Shaping a minibinder against a SacI-family restriction endonuclease

The site on this bacterial SacI-family restriction endonuclease posed a problem of mixed chemistry. Its helices and loops set leucines and isoleucines among acids, lysines and amides, so a binder had to cover greasy surface while accommodating the polar groups beside it.

Target: MQALETTKDAIPLSSENIIKLIEQHLNLKGTSRLPVLIVVAAYNTAQKHLGETVASLHSHNAADSQTGAIGDIEITLVNDDKVITSYEMKDKRVSKEDIDRALQKLSVIQDKPDNYIFVTTDEITSEVQDYACSLYLETNGIEFVVLDCIGFIRHYLHLFHRLRTSFLEEYQKLILAESESSVSQPVKEAFLAMRHAVEGD

Starting binder: GARRQLRYLQRRYEDALQRARDSGTERRYASALDFIFFNLLVAKKMLDDGKDAEGILRGAEEELDRLERALDQ

Predicted structure:
């Protein structure tokens, strides 16, 4: 009963508080799906401003070879079927071998994306960063980049500062909609508890 | 072997590219040229790492065969 009396208006979370929430949550075990949901939530929230949309979102455990998809997330222009950007999420360091596997996947398709983005929750070595950068000229214009997951969302939430609350709501919705095998109930409940702590203290 | 095949296909690619430029058809065949180029790049990277590039080289050769036939007409 007492909890219902706290329905008063609150100041929305700042972008940095949302980032801290996400960072705390990502430190839990069983969170390897979350970087996918972060990127998808960012695109879904800003779709009408970007003119870009998520064309396919693959299960973390699905075999890519059966779908023909390149990467974990494929981006198109709105009302188009040409993939312009592919995202690949890694919960470990991105290696040269990971990038070379992406090149091999691309070698069997005619219409390649304009860029291929690795997003990692681990450190990015200068060697891998330099290798990815070198591919732009070598591939005659396909840009490969390795991004830090928290860095990605920090830039997004400050670039689209006015969308930060919509992003948080979309991200929460995506987390809660995941199957138990993808995001466990304890991980979902931890997000809600951590959010309540930040908002209600 | 595979390194020699790569060099052979690279020379054929360069010739096909020049033929397309000389006949004003580079834009028409841009997709085929890009596909061959990319496969030869990937094959080179695989061979530099001591890996088997046979499938990638075959893909490049098949597309190059098609392109060369089109350019002959």
């Amino acid at each position: 009963m007492q909890a219902l009396e706290t329905t008063k208006d609150a100041i929305p979370l700042s972008s940095e508080n949302i980032i801290k929430l996400i960072e705390q949550h990502l430190n839990l075990k069983g969170t390897s799906r979350l970087p996918v949901l972060i990127v998808v939530a960012a695109y879904n929230t800003a779709q009408k401003h970007l003119g870009e949309t998520v064309a396919s979102l693959h299960s973390h455990n699905a075999a890519d070879s059966q779908t023909g998809a390149i990467g974990d997330i494929e981006i198109t222009l709105v009302n188009d079927d040409k993939v312009i950007t592919s995202y690949e999420m890694k919960d470990k360091r991105v290696s040269k071998e990971d990038i070379d596997r992406a090149l091999q996947k691309l070698s069997v398709i005619q219409d390649k994306p304009d860029n291929y983005i690795f997003v990692t929750t681990d450190e990015i070595t200068s060697e891998v960063q330099d290798y990815a950068c070198s591919l732009y000229l070598e591939t005659n214009g396909i840009e490969f980049v390795v991004l830090d997951c928290i860095g990605f969302i920090r830039h997004y939430l400050h670039l689209f500062h006015r969308l930060r609350t919509s992003f948080l709501e979309e991200y929460q919705k995506l987390i809660l909609a995941e199957s138990e095998s993808s995001v466990s109930q304890p991980v979902k409940e931890a997000f809600l508890a951590m959010r309540h702590a930040v908002e209600g203290d | 072997g595979a390194r020699r095949q790569l060099r052979y296909l690279q020379r054929r690619y360069e010739d096909a590219l020049q033929r397309a430029r000389d006949s004003g058809t580079e834009r028409r065949y841009a997709s085929a040229l890009d596909f061959i180029f990319f496969n030869l790049l990937v094959a080179k990277k695989m061979l530099d790492d001591g890996k088997d590039a046979e499938g990638i080289l075959r893909g490049a050769e098949e597309e190059l065969d098609r392109l060369e036939r089109a350019l002959d007409q």

Nothing was measured: all structures and outcomes here came from computational prediction. Each design was built on the incumbent, the best binder so far, and compared with it. Residues numbered 96 and above belong to the target, and lower numbers to the binder.

1. Asn39→Tyr/Met46→Asn changed the binder's second helix, where Asn39 hydrogen-bonded to the backbone of target Ser107 and Met46 lay against Gln104. The target was predicted to find this a much looser partner. Tyr39 rested on Ser107 and Val108 without the hydrogen bond, Asn46 made no lasting contact, and binder Phe35 left Val108, Ile109 and Gln110. The bulky tyrosine may have disturbed its neighbour.

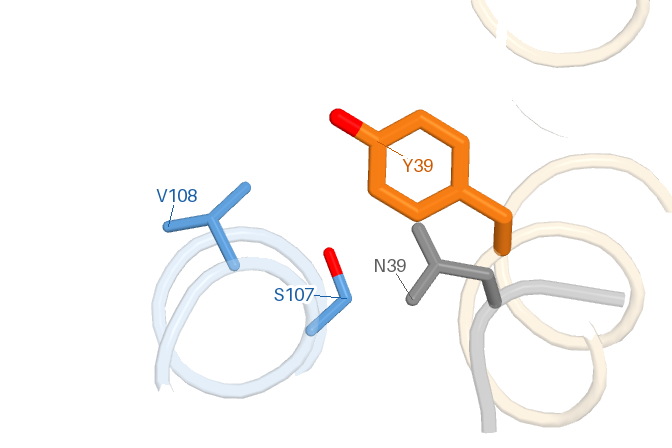
Asn39→Tyr near Ser107 and Val108, with the old side chain gray, the new one orange and target residues blue. Dashes in these pictures mark polar contacts in a single prediction; some don't hold up in repeat predictions, and the text doesn't count them.

2. Ser31→Gly/Asp49→Glu altered a serine hydrogen-bonded to target Gln110 and an aspartate paired with Lys96, close to Asp100. Carrying both, the binder was impaired in predicted binding. Gly31 only grazed Gln110, while Glu49 kept the salt bridge but approached Glu97 as well as Asp100. The lost bond or added repulsion could explain it.

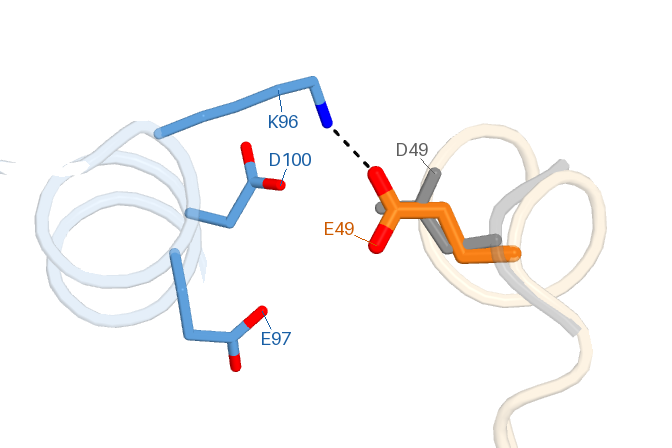
Asp49→Glu with target Lys96, Glu97 and Asp100.

3. Phe37→Trp/Lys45→Phe replaced a ring lying on target Thr139 and Asn140, and a lysine that touched Leu103 and formed a salt bridge with Glu138. Computed affinity fell sharply. Trp37 kept the same neighbours, and Phe45 met Leu103, Leu135 and Glu138 but could not pair with the acid. That loss was a plausible cause, although binder Ser31 also lost its bond to Gln110.

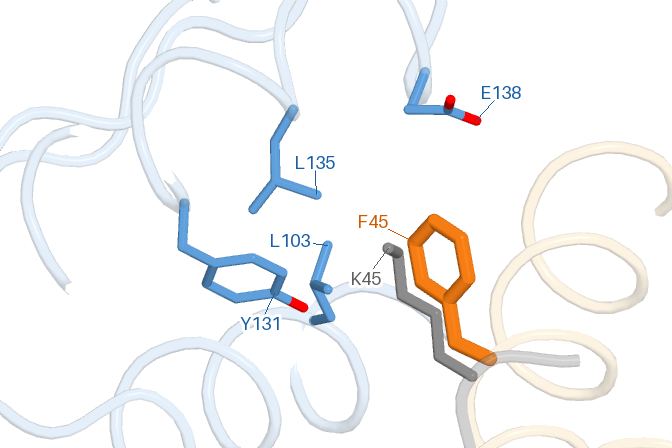
Lys45→Phe with target Leu103, Tyr131, Leu135 and Glu138.

4. Phe38→Met/Ile56→Val changed a ring nestled among target Leu103, Leu106, Ser107, Lys112, Thr139 and Ile142, plus a third-helix residue that brushed Ser107. The modelled verdict was impairment. Met38 retained only Ser107 and Lys112, and Val56 skimmed Gln104. The flexible methionine apparently filled this hydrophobic pocket less well.

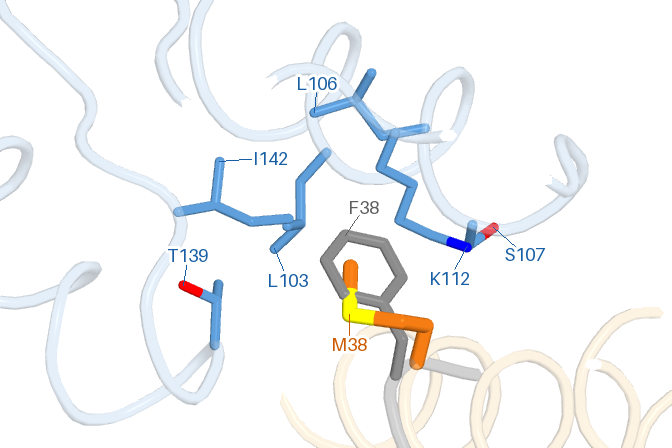
Phe38→Met with target Leu103, Leu106, Ser107, Lys112, Thr139 and Ile142.

5. Ser31→Asp/Glu63→Lys involved two neighbours of target Gln110, the serine hydrogen-bonded and the glutamate only just in reach. The target was expected to find this an essentially unchanged partner, and the incumbent stayed. Asp31 lay against Gln110 with a backbone hydrogen bond, and Lys63 remained peripheral, so little had probably been won or lost.

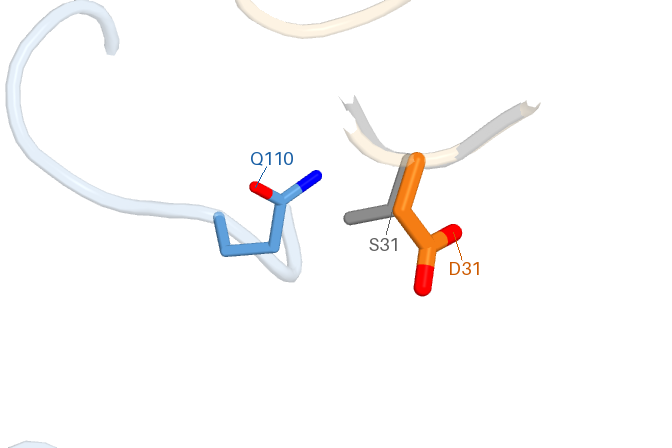
Ser31→Asp beside target Gln110.

6. Phe35→Leu/Phe38→Leu replaced the ring covering target Val108, Ile109 and Gln110 along with the ring in the pocket. This binder was heavily impaired in modelled binding. Leu35 held only Val108, and Leu38 fell short of Leu103, Leu106 and Ile142. Binder Ser31 and Asn39 lost their hydrogen bonds too, suggesting that the rings helped seat the whole helix.

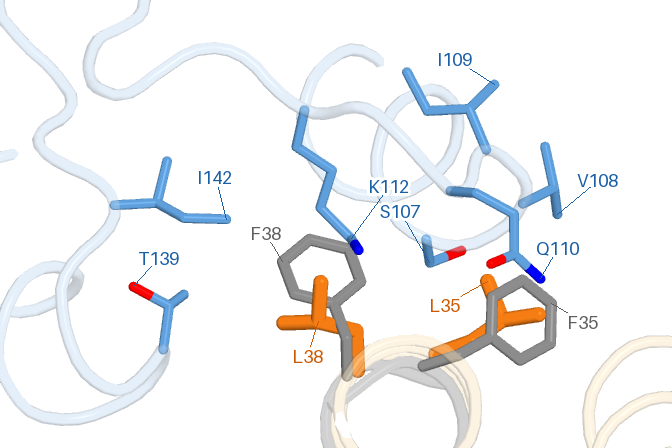
Phe35→Leu/Phe38→Leu with target Ser107, Val108, Ile109, Gln110, Lys112, Thr139 and Ile142.

7. Phe37→Tyr/Phe38→Trp enlarged the ring on target Thr139 and Asn140 and its pocket-filling neighbour. Predicted affinity dropped steeply. Tyr37 exchanged its packing for a hydrogen bond to the Glu138 backbone. Trp38 kept the pocket contacts, but binder Phe35 came away from Val108, Ile109 and Gln110, perhaps displaced by the extra bulk.

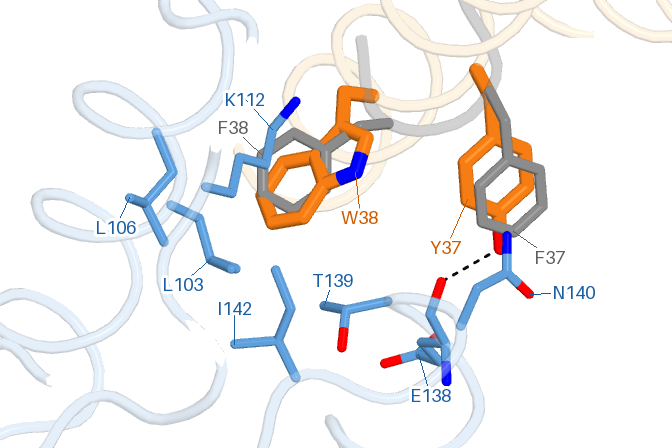
Phe37→Tyr/Phe38→Trp with target Leu103, Leu106, Lys112, Glu138, Thr139, Asn140 and Ile142.

8. Phe37→Gln/Ile56→Glu put polar groups in place of the ring on target Thr139 and Asn140 and the isoleucine near Ser107. The computed verdict was improvement, and both mutations entered the incumbent. Gln37 had no stable contact, but Glu56 hydrogen-bonded to Gln104 and binder Met46 gained Asp100. The ring seemed dispensable, and the new bond may have supplied the gain.

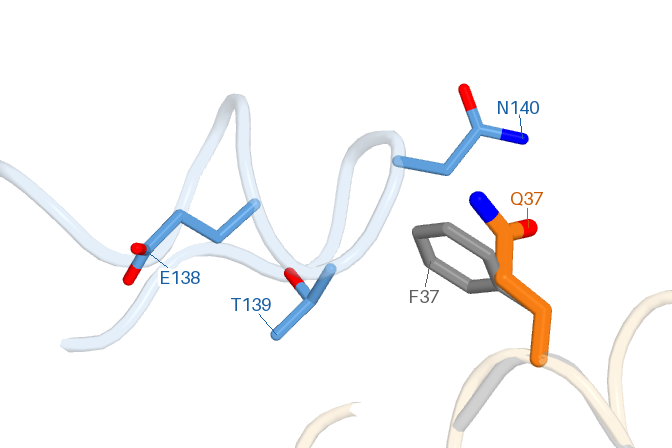
Phe37→Gln with target Glu138, Thr139 and Asn140.

9. Phe35→Leu/Leu41→Val shrank the ring over target Val108, Ile109 and Gln110 and a leucine resting on Glu138 and Thr139. The target was predicted to hold this partner far more loosely. Both replacements made only glancing contacts, and binder Lys45 shifted from Leu103 to Leu135. Hydrophobicity alone seemed insufficient without the reach.

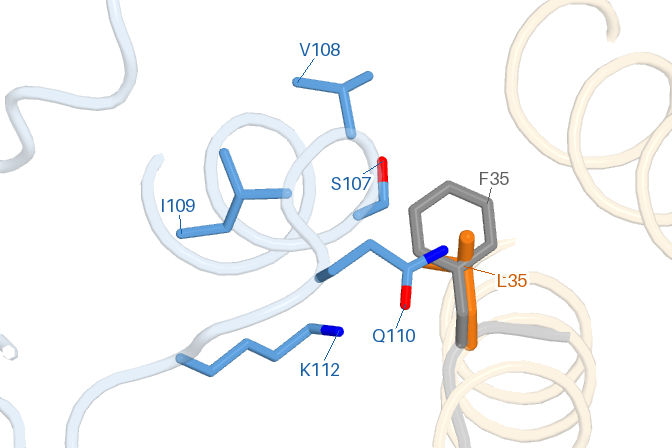
Phe35→Leu with target Ser107, Val108, Ile109, Gln110 and Lys112.

10. Asn39→Glu/Asp52→Glu changed the asparagine bonded to the target's Ser107 backbone and a loop residue at the fringe of Gln104. Carrying these, the binder was greatly impaired in predicted binding. Glu39 still hydrogen-bonded to Ser107, but no longer to its backbone, Glu52 stayed marginal, and binder Phe35 lost Val108. Unlike an amide, a carboxylate cannot donate to a backbone carbonyl, which may have been the trouble.

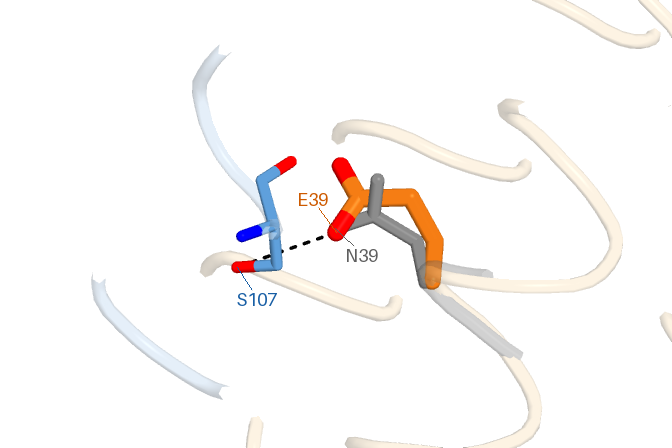
Asn39→Glu beside target Ser107.

11. Gln37→His/Gly59→Arg changed second- and third-helix positions that had no persistent target contact. Modelled affinity rose, and both mutations were carried forward. His37 hydrogen-bonded to Asn140, while Arg59 bonded to the backbone and side chain of Ser107 and lay against Val108, which binder Phe35 gave up. Both probably helped by engaging available polar groups, though their shares could not be separated.

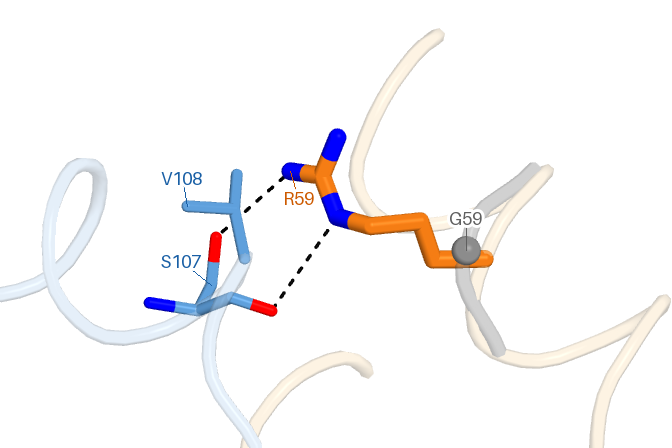
Gly59→Arg with target Ser107 and Val108.

12. Asp52→Thr/Arg59→Lys altered the loop residue skirting target Gln104 and the arginine on Ser107 and Val108. The predicted verdict was impairment. Thr52 lost touch, and Lys59 kept the Ser107 hydrogen bonds but not Val108, which returned to binder Phe35. Arginine's broad guanidinium may have covered this surface better than a simple amine.

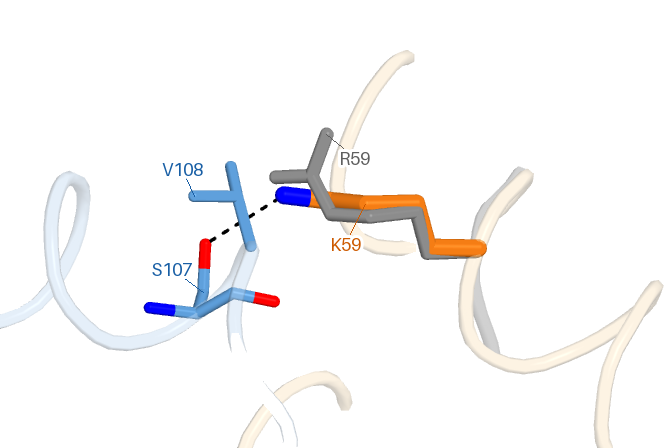
Arg59→Lys with target Ser107 and Val108.

13. Val42→Met/Arg59→Thr replaced a valine against target Leu103 and Gln104, and that same arginine. The target was expected to find this a much looser partner. Met42 gained no new neighbours, Thr59 had no lasting contact, and binder Ser31 lost its bond to Gln110. Losing the arginine's grip on Ser107 was the likelier cause, though methionine may have crowded the interface.

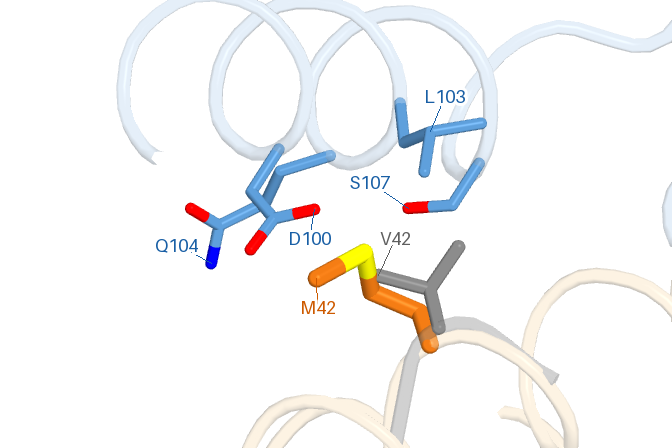
Val42→Met with target Asp100, Leu103, Gln104 and Ser107.

14. Phe35→Ala/Glu63→Lys removed the ring on target Ile109 and Gln110 and reversed a charge at the edge of Gln110. The binder was severely impaired in computed binding. Ala35 lost contact, Lys63 brushed Ser107, and binder Glu56 switched its bond from Gln104 to Ser107. Since Lys63 had been tolerated in design 5, the missing ring was probably responsible.

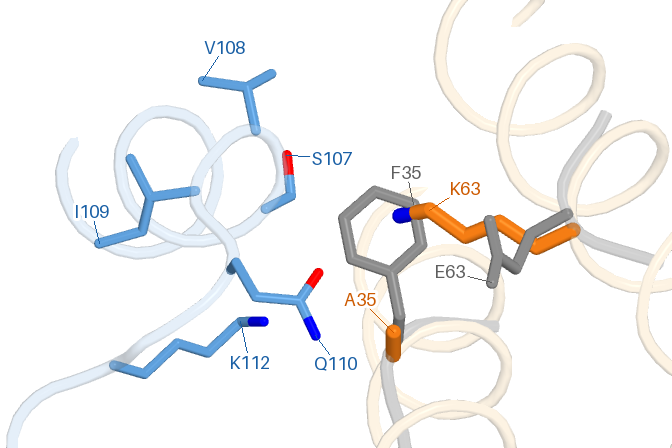
Phe35→Ala/Glu63→Lys with target Ser107, Val108, Ile109, Gln110 and Lys112.

15. Asp34→Glu/Asp52→Glu lengthened a second-helix acid that by now paired with target Lys112, and the loop acid near Gln104. Predicted affinity stayed about where it was, so neither mutation was kept. Glu34 traded the salt bridge for a hydrogen bond to Asn140, apparently an even exchange. Glu52 remained marginal, which pointed to Glu39 as the liability in design 10.

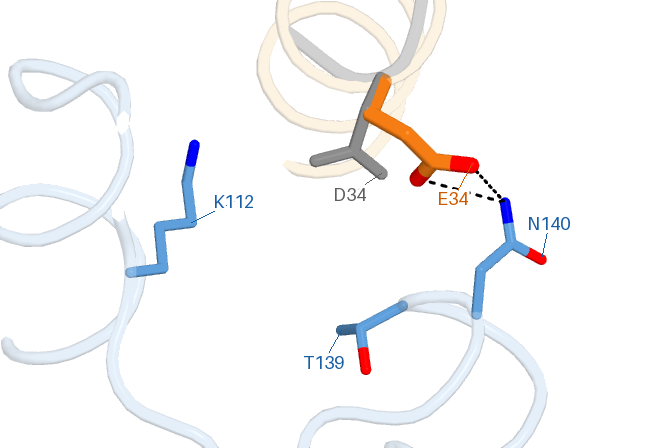
Asp34→Glu with target Lys112, Thr139 and Asn140.

The best overall was design 11, carrying Phe37→His/Ile56→Glu/Gly59→Arg. It was predicted to bind far better than the starting binder, with a confidently modelled interface.

Final binder: GARRQLRYLQRRYEDALQRARDSGTERRYASALDFIHFNLLVAKKMLDDGKDAEGELRRAEEELDRLERALDQ

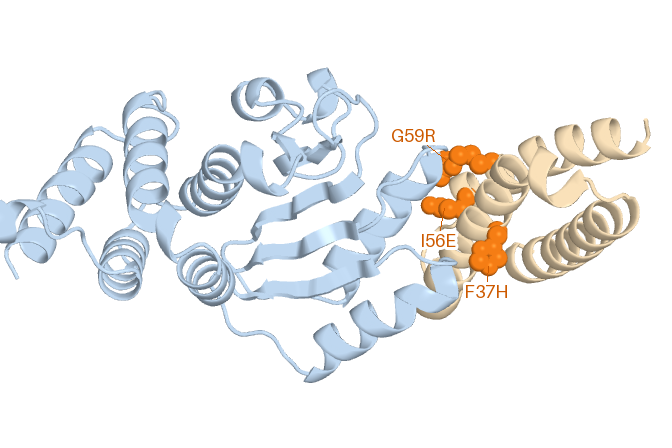
The final complex, with the target pale blue, the binder pale orange and side chains that differ from the start as orange spheres.

Because mutations came in pairs, preferences at single positions remained inferences. The predictions favored a second helix anchored by phenylalanines, with Phe38 in the target's Leu103/Leu106/Ile142 pocket and Phe35 on the Ile109/Gln110 loop, supported by aliphatic Leu41 and Val42. Around these they favored well-matched polar groups: the Asn39 amide and long Arg59 at Ser107, Glu56 at Gln104, His37 at Asn140, and Lys45 opposite Glu138. Binder positions 31 and 34 tolerated alternatives that kept a polar contact. The predictions disfavored shrinking either phenylalanine, adding bulk at 38, replacing Asn39 or Arg59, removing the charge at 45, and extending the acid at 49 toward the target's Glu97 and Asp100.